A methionine opens the chain of our target, an acyltransferase from the Terrabacteria group, and leads into the short strands and loops that form the site we are studying. What does such a surface ask of an 87-residue minibinder?

Target sequence: MLIGNRVRLVSTIATLELVAGSNGILEIGEGTFINYGCSIAADRLIRIGPNCNIGTHVIMMDNDFHRLEPERRQEKPNSAPIILEENVWLGARVIVLNGVTIGAGSVIGAGSVVTRDIPPRSVAVGMPAKVIKQL

Starting binder: GPINRLRFTPGNEILIDMDAKTIEITQVDKPPVAVALEVDKEYAVLVRDLDDPDDPDARVPFVVVIQPDGTPIVRKRDDPNVEDVDV

Backbone model:
Amino acid sequence: MLIGNRVRLVSTIATLELVAGSNGILEIGEGTFINYGCSIAADRLIRIGPNCNIGTHVIMMDNDFHRLEPERRQEKPNSAPIILEENVWLGARVIVLNGVTIGAGSVIGAGSVVTRDIPPRSVAVGMPAKVIKQL
Amino acid sequence: GPINRLRFTPGNEILIDMDAKTIEITQVDKPPVAVALEVDKEYAVLVRDLDDPDDPDARVPFVVVIQPDGTPIVRKRDDPNVEDVDV
């Protein structure tokens, strides 16, 4: 794992879990804050840019865990990178799916599920998350 | 490479300060501790494991090393000979 300067990792109330799988890379940019209860697991690549704010109980996993088809469920899952650009704010209990890029300066509302890329300087909310405002 | 799983159990806050070449550990009911790091040296930082109800002295290790370019690497312990830093 590569963890930048002035990164703050918080587990005051609940466990913070960071995982890099055997072929996975987890990078956390300088000045990023990760709050308690998060689970961040990289099977390929999760890159968190500088000065991000990661809320409590956020889940970031860069794989689908299992294939959708029942007969393929024992096969290795698909994986695709998760990228947070600089100055991204994830609200509490946000889930970020594999292959998502969240653009610089964007805010994801609490409880949202991010299934697709979010443009820079955008506010997105919901399950699935939709852009509701440009900043 | 091996699976690298880090669990920061309840009651901890960790700040990596490369300007001071320290890791600052704040634990519940303890004063903050700054662990001084030498470049290219591995340290096994031992933090309290509050998820172990049967052992009040339980510890969870994580290894930190500062590379020559100043980049910190954080990983699970995989070498019993790495210097322990009990905070």

Every structure here, and every verdict on binding, comes from computation rather than measurement. Each round mutates the best binder so far, called the reference, and is compared with it.

The starting binder has no reliable modelled pose, so we cannot say what its residues touch. We introduce Phe8→Ile and Glu13→Arg together. What happens to binding?

Result: Predicted binding decreases. The variant has no reliable pose either, so contacts offer no explanation, and neither mutation can be blamed alone.

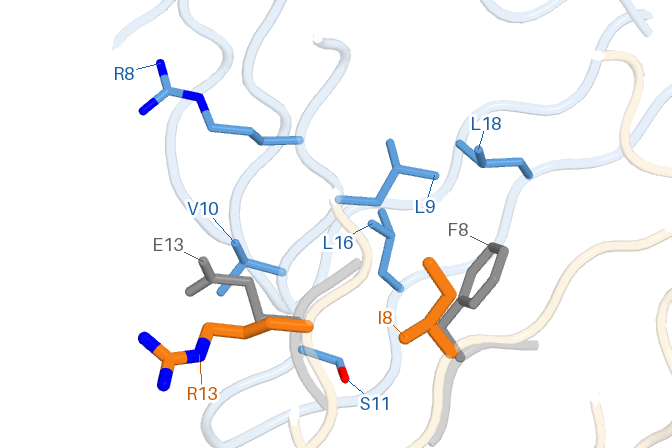
Phe8→Ile and Glu13→Arg, with old side chains gray, new ones orange, and target residues, including Arg8, Leu9 and Leu16, blue. These views use one predicted model apiece and draw its polar contacts as dashes; the description keeps to bonds found in a majority of the models.

Could Phe8→Trp alone, again at a position with unknown contacts, weaken the interaction?

Result: Yes, it is predicted to. The larger ring leaves the binder's placement unresolved and the cause unclear. The start remains the reference.

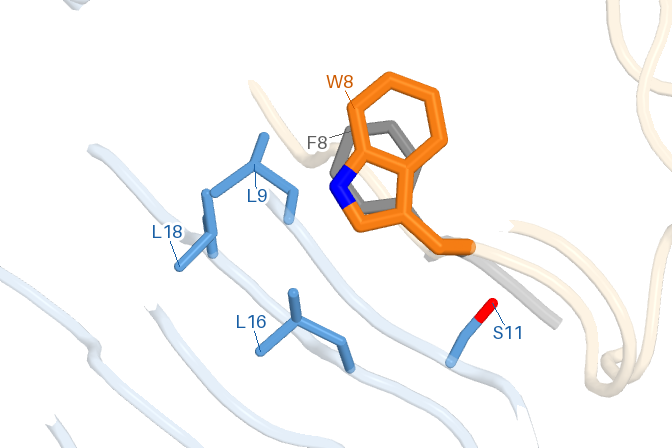
Phe8→Trp with target Leu9, Ser11, Leu16 and Leu18.

Say we put Met18→Ala into a loop of this still unplaced binder. Gain, loss, or no real change?

Result: A predicted gain, and a new reference. The binder now takes a definite pose, with Ala18 resting against target Asn5 and hydrogen bonding to it through the backbone. A small side chain may let the loop approach more closely.

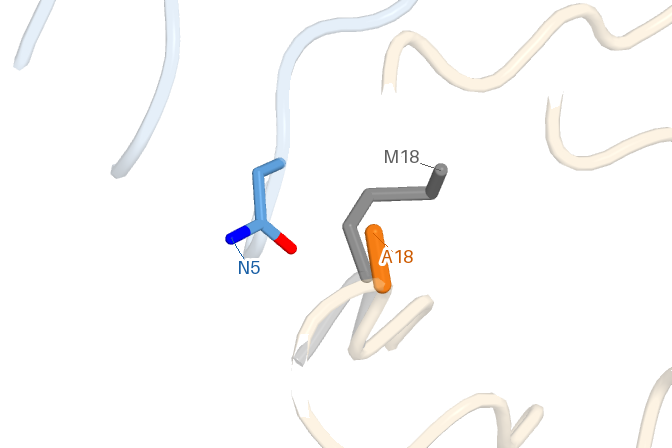
Met18→Ala beside target Asn5.

Binder Arg5, on the first strand, forms a salt bridge with target Glu17 and lies against target Val19. What is the effect of Arg5→Lys?

Result: Neutral, by prediction, so Arg5 stays. Lysine keeps the salt bridge and touches both partners, although binder Arg7 loses contact with Glu17. Either positive side chain seems to serve.

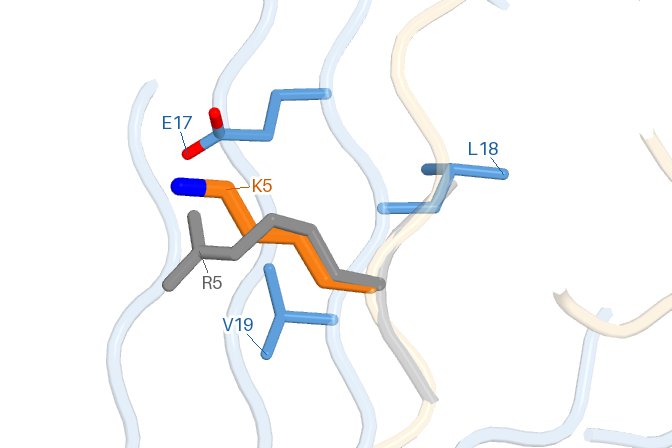
Arg5→Lys with target Glu17, Leu18 and Val19.

Binder Gly1 shares a backbone hydrogen bond with target Ser22. What happens when we introduce Gly1→Lys?

Result: Computed binding stays put, and so does the reference. Lysine leans on Ser22 and hydrogen bonds to the backbone of target Gly24, apparently an even trade at the end of the chain.

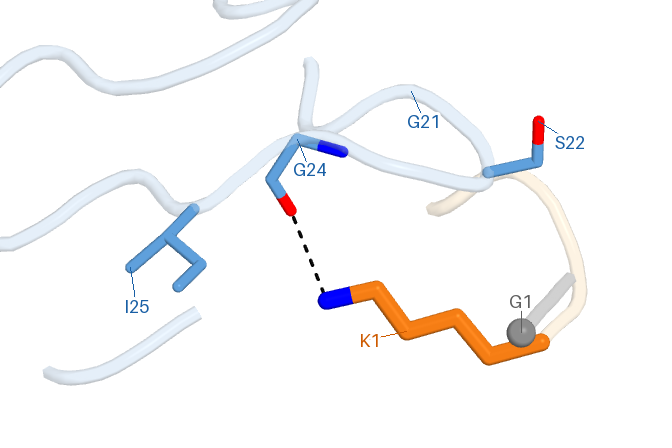
Gly1→Lys near target Ser22 and Gly24.

Leu15, on the binder's second strand, lies against target Arg6 and Arg8. Could Leu15→Asp weaken the interaction?

Result: Yes, the model expects it to. Aspartate forms a salt bridge with Arg6 and still touches Arg8, while binder Asp17 gains contact with Arg6 and binder Glu13 leaves Arg8. An exposed charge pair may not repay the loss of leucine's packing along the arginines' hydrocarbon stems.

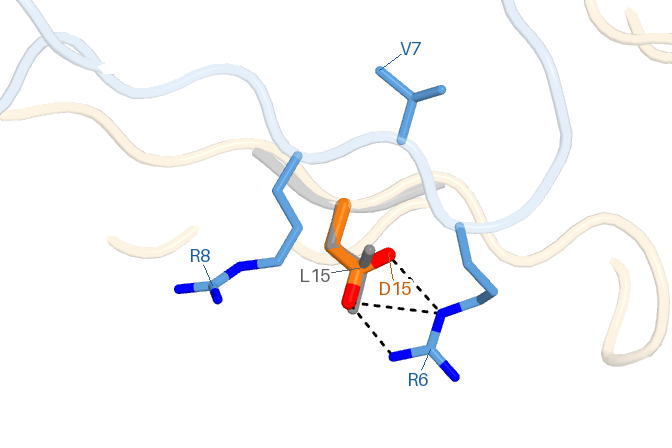
Leu15→Asp with target Arg6, Val7 and Arg8.

Binder Asn4 touches target Met1 and pairs its backbone with target Ala20. Say we make Asn4→Leu. Gain, loss, or no real change?

Result: A large predicted loss, with no dependable pose left. Leucine might look a natural partner for methionine, but this strand position appears to prefer the small, polar asparagine.

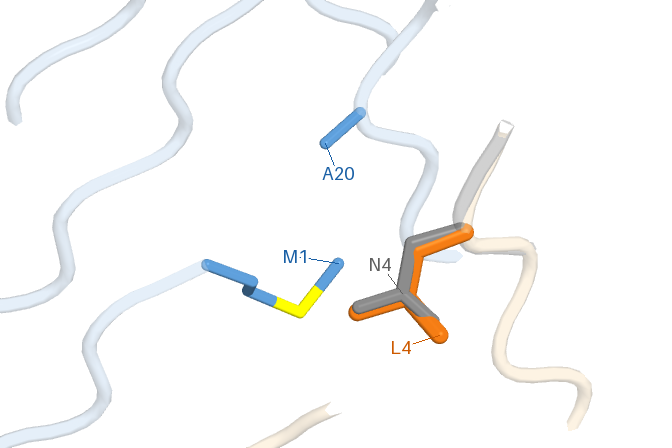
Asn4→Leu with target Met1 and Ala20.

On the binder's seventh strand, Val74 contacts target Ile3. What does Val74→Leu do to binding?

Result: Positive, in the prediction, and this becomes the reference. Leucine keeps the Ile3 contact and adds a backbone hydrogen bond with target Met1. Its slightly longer nonpolar side chain may seat the strands together better.

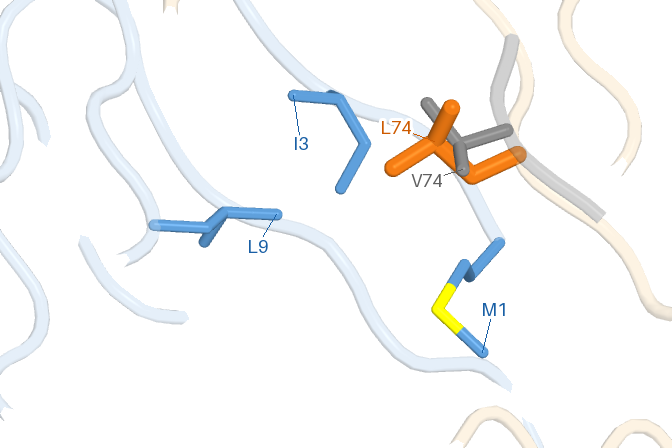
Val74→Leu among target Met1, Ile3 and Leu9.

Binder Asn12 hydrogen bonds through its backbone to target Ser11 and Thr12. We introduce Asn12→Asp. What happens?

Result: Predicted binding falls sharply, and the binder can no longer be placed with confidence. Since the shape hardly changes, charge is the likely cause: a carboxylate is costly to draw out of water without a suitable partner.

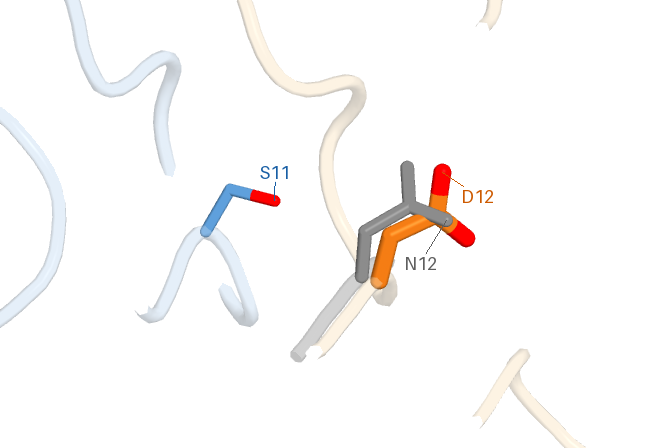
Asn12→Asp beside target Ser11.

The reference still has Asn12 bonded to target Ser11 and Thr12, while its Leu6 touches target Met1 and pairs backbones with target Leu18. Could Leu6→Val plus Asn12→Leu weaken the interaction?

Result: Unlikely; the pair is predicted to strengthen it, and both mutations carry forward. Both positions keep their contacts. Elsewhere, binder Leu74 now touches Met1, while binder Pro10 leaves target Ile13 and binder Asp51 loses its hydrogen bond to target Thr15. Better packing around Met1 may help, but neither mutation can claim the credit alone.

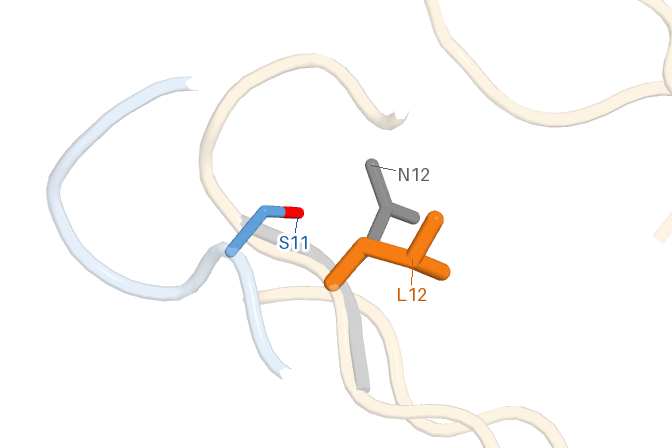
Asn12→Leu beside target Ser11.

In this reference, binder Asn4 makes only its backbone pairing with target Ala20. Say we lengthen it with Asn4→Gln. Gain, loss, or no real change?

Result: A loss, as modelled. Glutamine preserves the pairing, so the contacts do not explain the drop. An amide alone is apparently not enough, and length may matter.

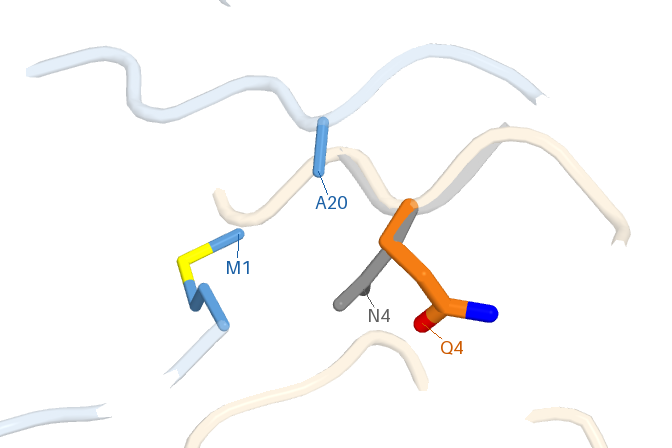
Asn4→Gln with target Met1 and Ala20.

Binder Arg7 rests on target Thr15. What is the effect of Arg7→Tyr?

Result: Negative, by prediction. Tyrosine keeps the Thr15 contact and also touches and hydrogen bonds to target Glu17, but binder Arg5 loses its packing there. Removing a positive charge near that glutamate may cost more than the new bond returns.

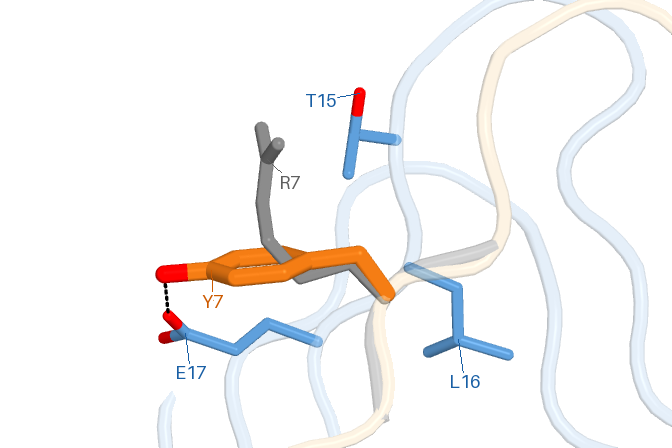
Arg7→Tyr with target Thr15, Leu16 and Glu17.

Binder Leu74 sits against target Met1 and Ile3, its backbone bonded to Met1. What happens when we introduce Leu74→Trp?

Result: Computed binding drops steeply, and no trustworthy pose remains. The rigid double ring is probably too bulky to fit while the strands stay paired.

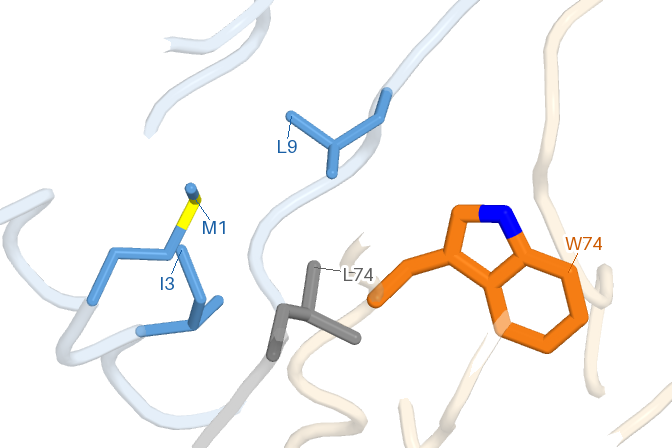
Leu74→Trp, overlaid on the reference's pose, with target Met1, Ile3 and Leu9.

Binder Pro10 touches target Ala14, and binder Leu12 pairs its backbone with target Ser11 and Thr12. Could Pro10→Thr with Leu12→Phe weaken the interaction?

Result: Yes, and the predicted weakening is large. Phe12 keeps the backbone bonds, Thr10 touches target Ile13 instead of Ala14, and binder Ile14 gains packing on target Leu9, but binder Phe8 loses its backbone hydrogen bond to Ser11. The turn may be distorted by the missing proline, the added ring, or both.

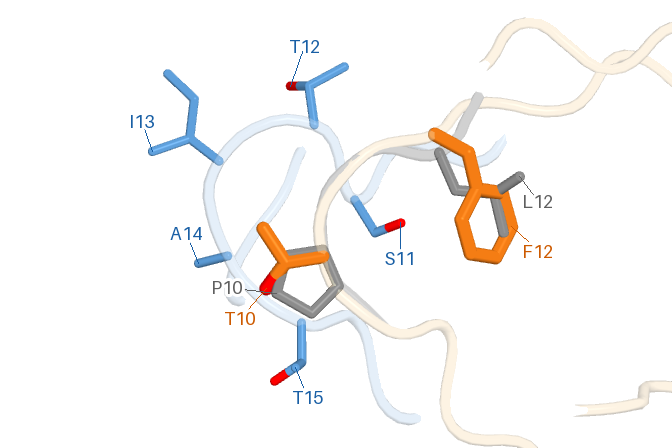
Pro10→Thr and Leu12→Phe along the target stretch from Ser11 to Thr15.

In that same binder loop, the backbone of Thr9 hydrogen bonds to target Ser11. Say we make Thr9→Pro. Gain, loss, or no real change?

Result: A predicted gain, and Pro9 joins the reference. The Ser11 bond survives, and binder Asp51 regains its hydrogen bond to target Thr15. Proline restricts the backbone and may hold the turn in a shape that fits the target.

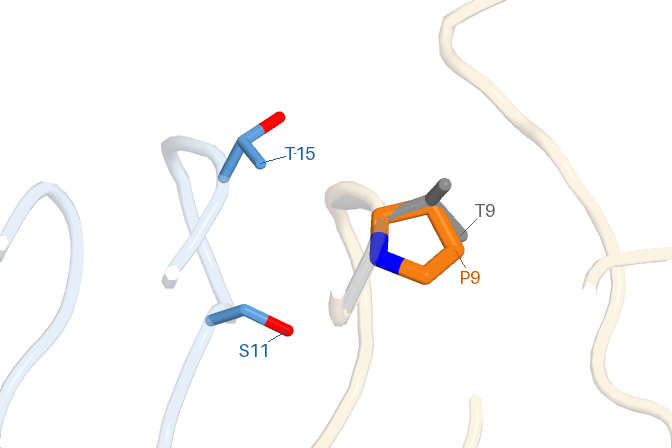
Thr9→Pro with target Ser11 and Thr15.

Binder Thr71 only grazes target Leu2 and Ile3, while binder Pro72 lies against Ile3 and pairs backbones with it. What is the effect of Thr71→Tyr with Pro72→Phe?

Result: Positive, as computed, and both enter the reference. Tyr71 lies on target Gly4, Phe72 keeps only the backbone pairing, and binder Ile16 gains packing on target Val7. The binder gives up Asp17's salt bridge to target Arg6, Asp19's hydrogen bond to target Asn5, and Ile73's contact with target Leu2. A ring may suit the open surface over a glycine, though we cannot separate the two mutations.

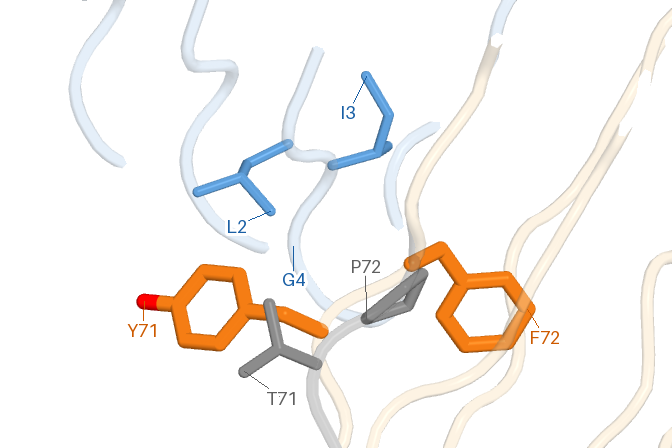
Thr71→Tyr and Pro72→Phe with target Leu2, Ile3 and Gly4.

Binder Asn4 still pairs with the backbone of target Ala20. We introduce Asn4→Met. What happens to binding?

Result: Predicted binding decreases. The pairing persists, so again the contacts give no reason. With leucine, glutamine and methionine all faring worse, asparagine may be supporting the local shape of the binder.

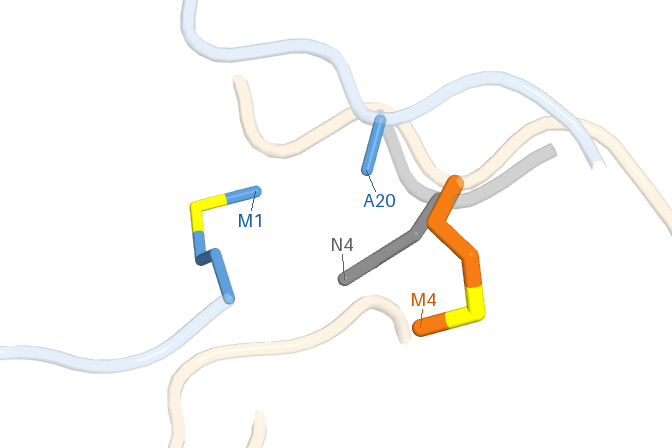
Asn4→Met with target Met1 and Ala20.

Binder Leu74 still bonds to the backbone of target Met1 and nestles against that residue and target Ile3. Could Leu74→Met weaken the interaction?

Result: Unlikely; predicted binding stays similar, and Leu74 remains. Methionine keeps those contacts and also reaches target Leu9, while binder Gly1 gains a backbone pairing with target Ser22. A flexible chain seems to fit where tryptophan does not, yet the extra contacts bring no clear benefit.

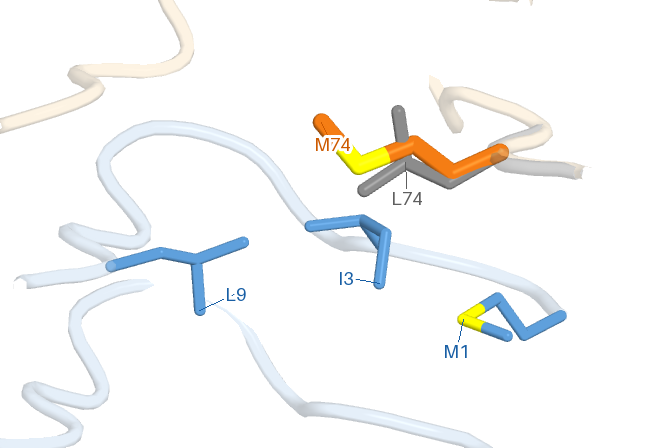
Leu74→Met among target Met1, Ile3 and Leu9.

The best design overall carries Leu6→Val, Thr9→Pro, Asn12→Leu, Met18→Ala, Thr71→Tyr, Pro72→Phe and Val74→Leu. It ranks far above the start in predicted binding, and its interface is modelled with confidence.

Final binder: GPINRVRFPPGLEILIDADAKTIEITQVDKPPVAVALEVDKEYAVLVRDLDDPDDPDARVPFVVVIQPDGYFILRKRDDPNVEDVDV

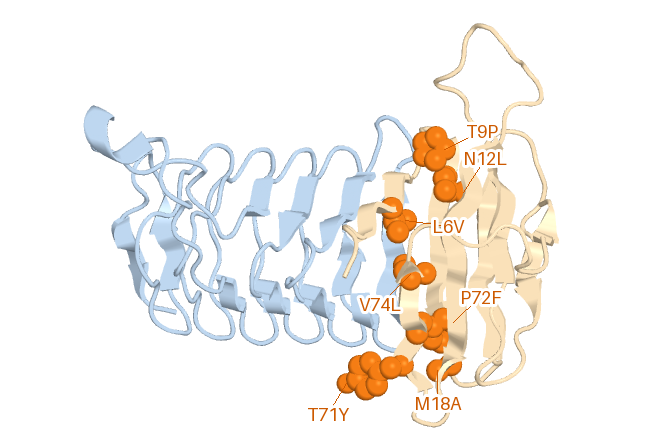
The whole final complex, with the target pale blue, the binder pale orange, and side chains that differ from the start as orange spheres.

So what does this target want? The predictions favor a binder that pairs with its backbone along three strands. In the first, binder Asn4, Val6 and Phe8 bond to target Ala20, Leu18 and Leu16. In the second, binder Gly11, Leu12, Ile14 and Ile16 follow the target from Thr12 back to Arg6. In the seventh, binder Phe72 and Leu74 bond to target Ile3 and Met1.

Around that framework, the predictions favor nonpolar side chains of fitting size: phenylalanine at binder position 8 against target Leu9, Leu16 and Leu18, leucine at 15 against target Arg6, and leucine or methionine at 74. They also favor asparagine at binder position 4, positive charges at 5 and 7 near target Glu17, proline at 9 beside Pro10, and a small alanine at 18. Binder Val6 with Leu12, and Tyr71 with Phe72, are supported only as pairs.

They disfavor aspartate at binder positions 12 and 15, tryptophan at 8 and 74, tyrosine at 7, and leucine, glutamine or methionine at 4, along with the combinations Ile8 with Arg13 and Thr10 with Phe12. On this target, a new salt bridge or hydrogen bond does not by itself improve predicted binding, so weigh it against the packing or charge it replaces.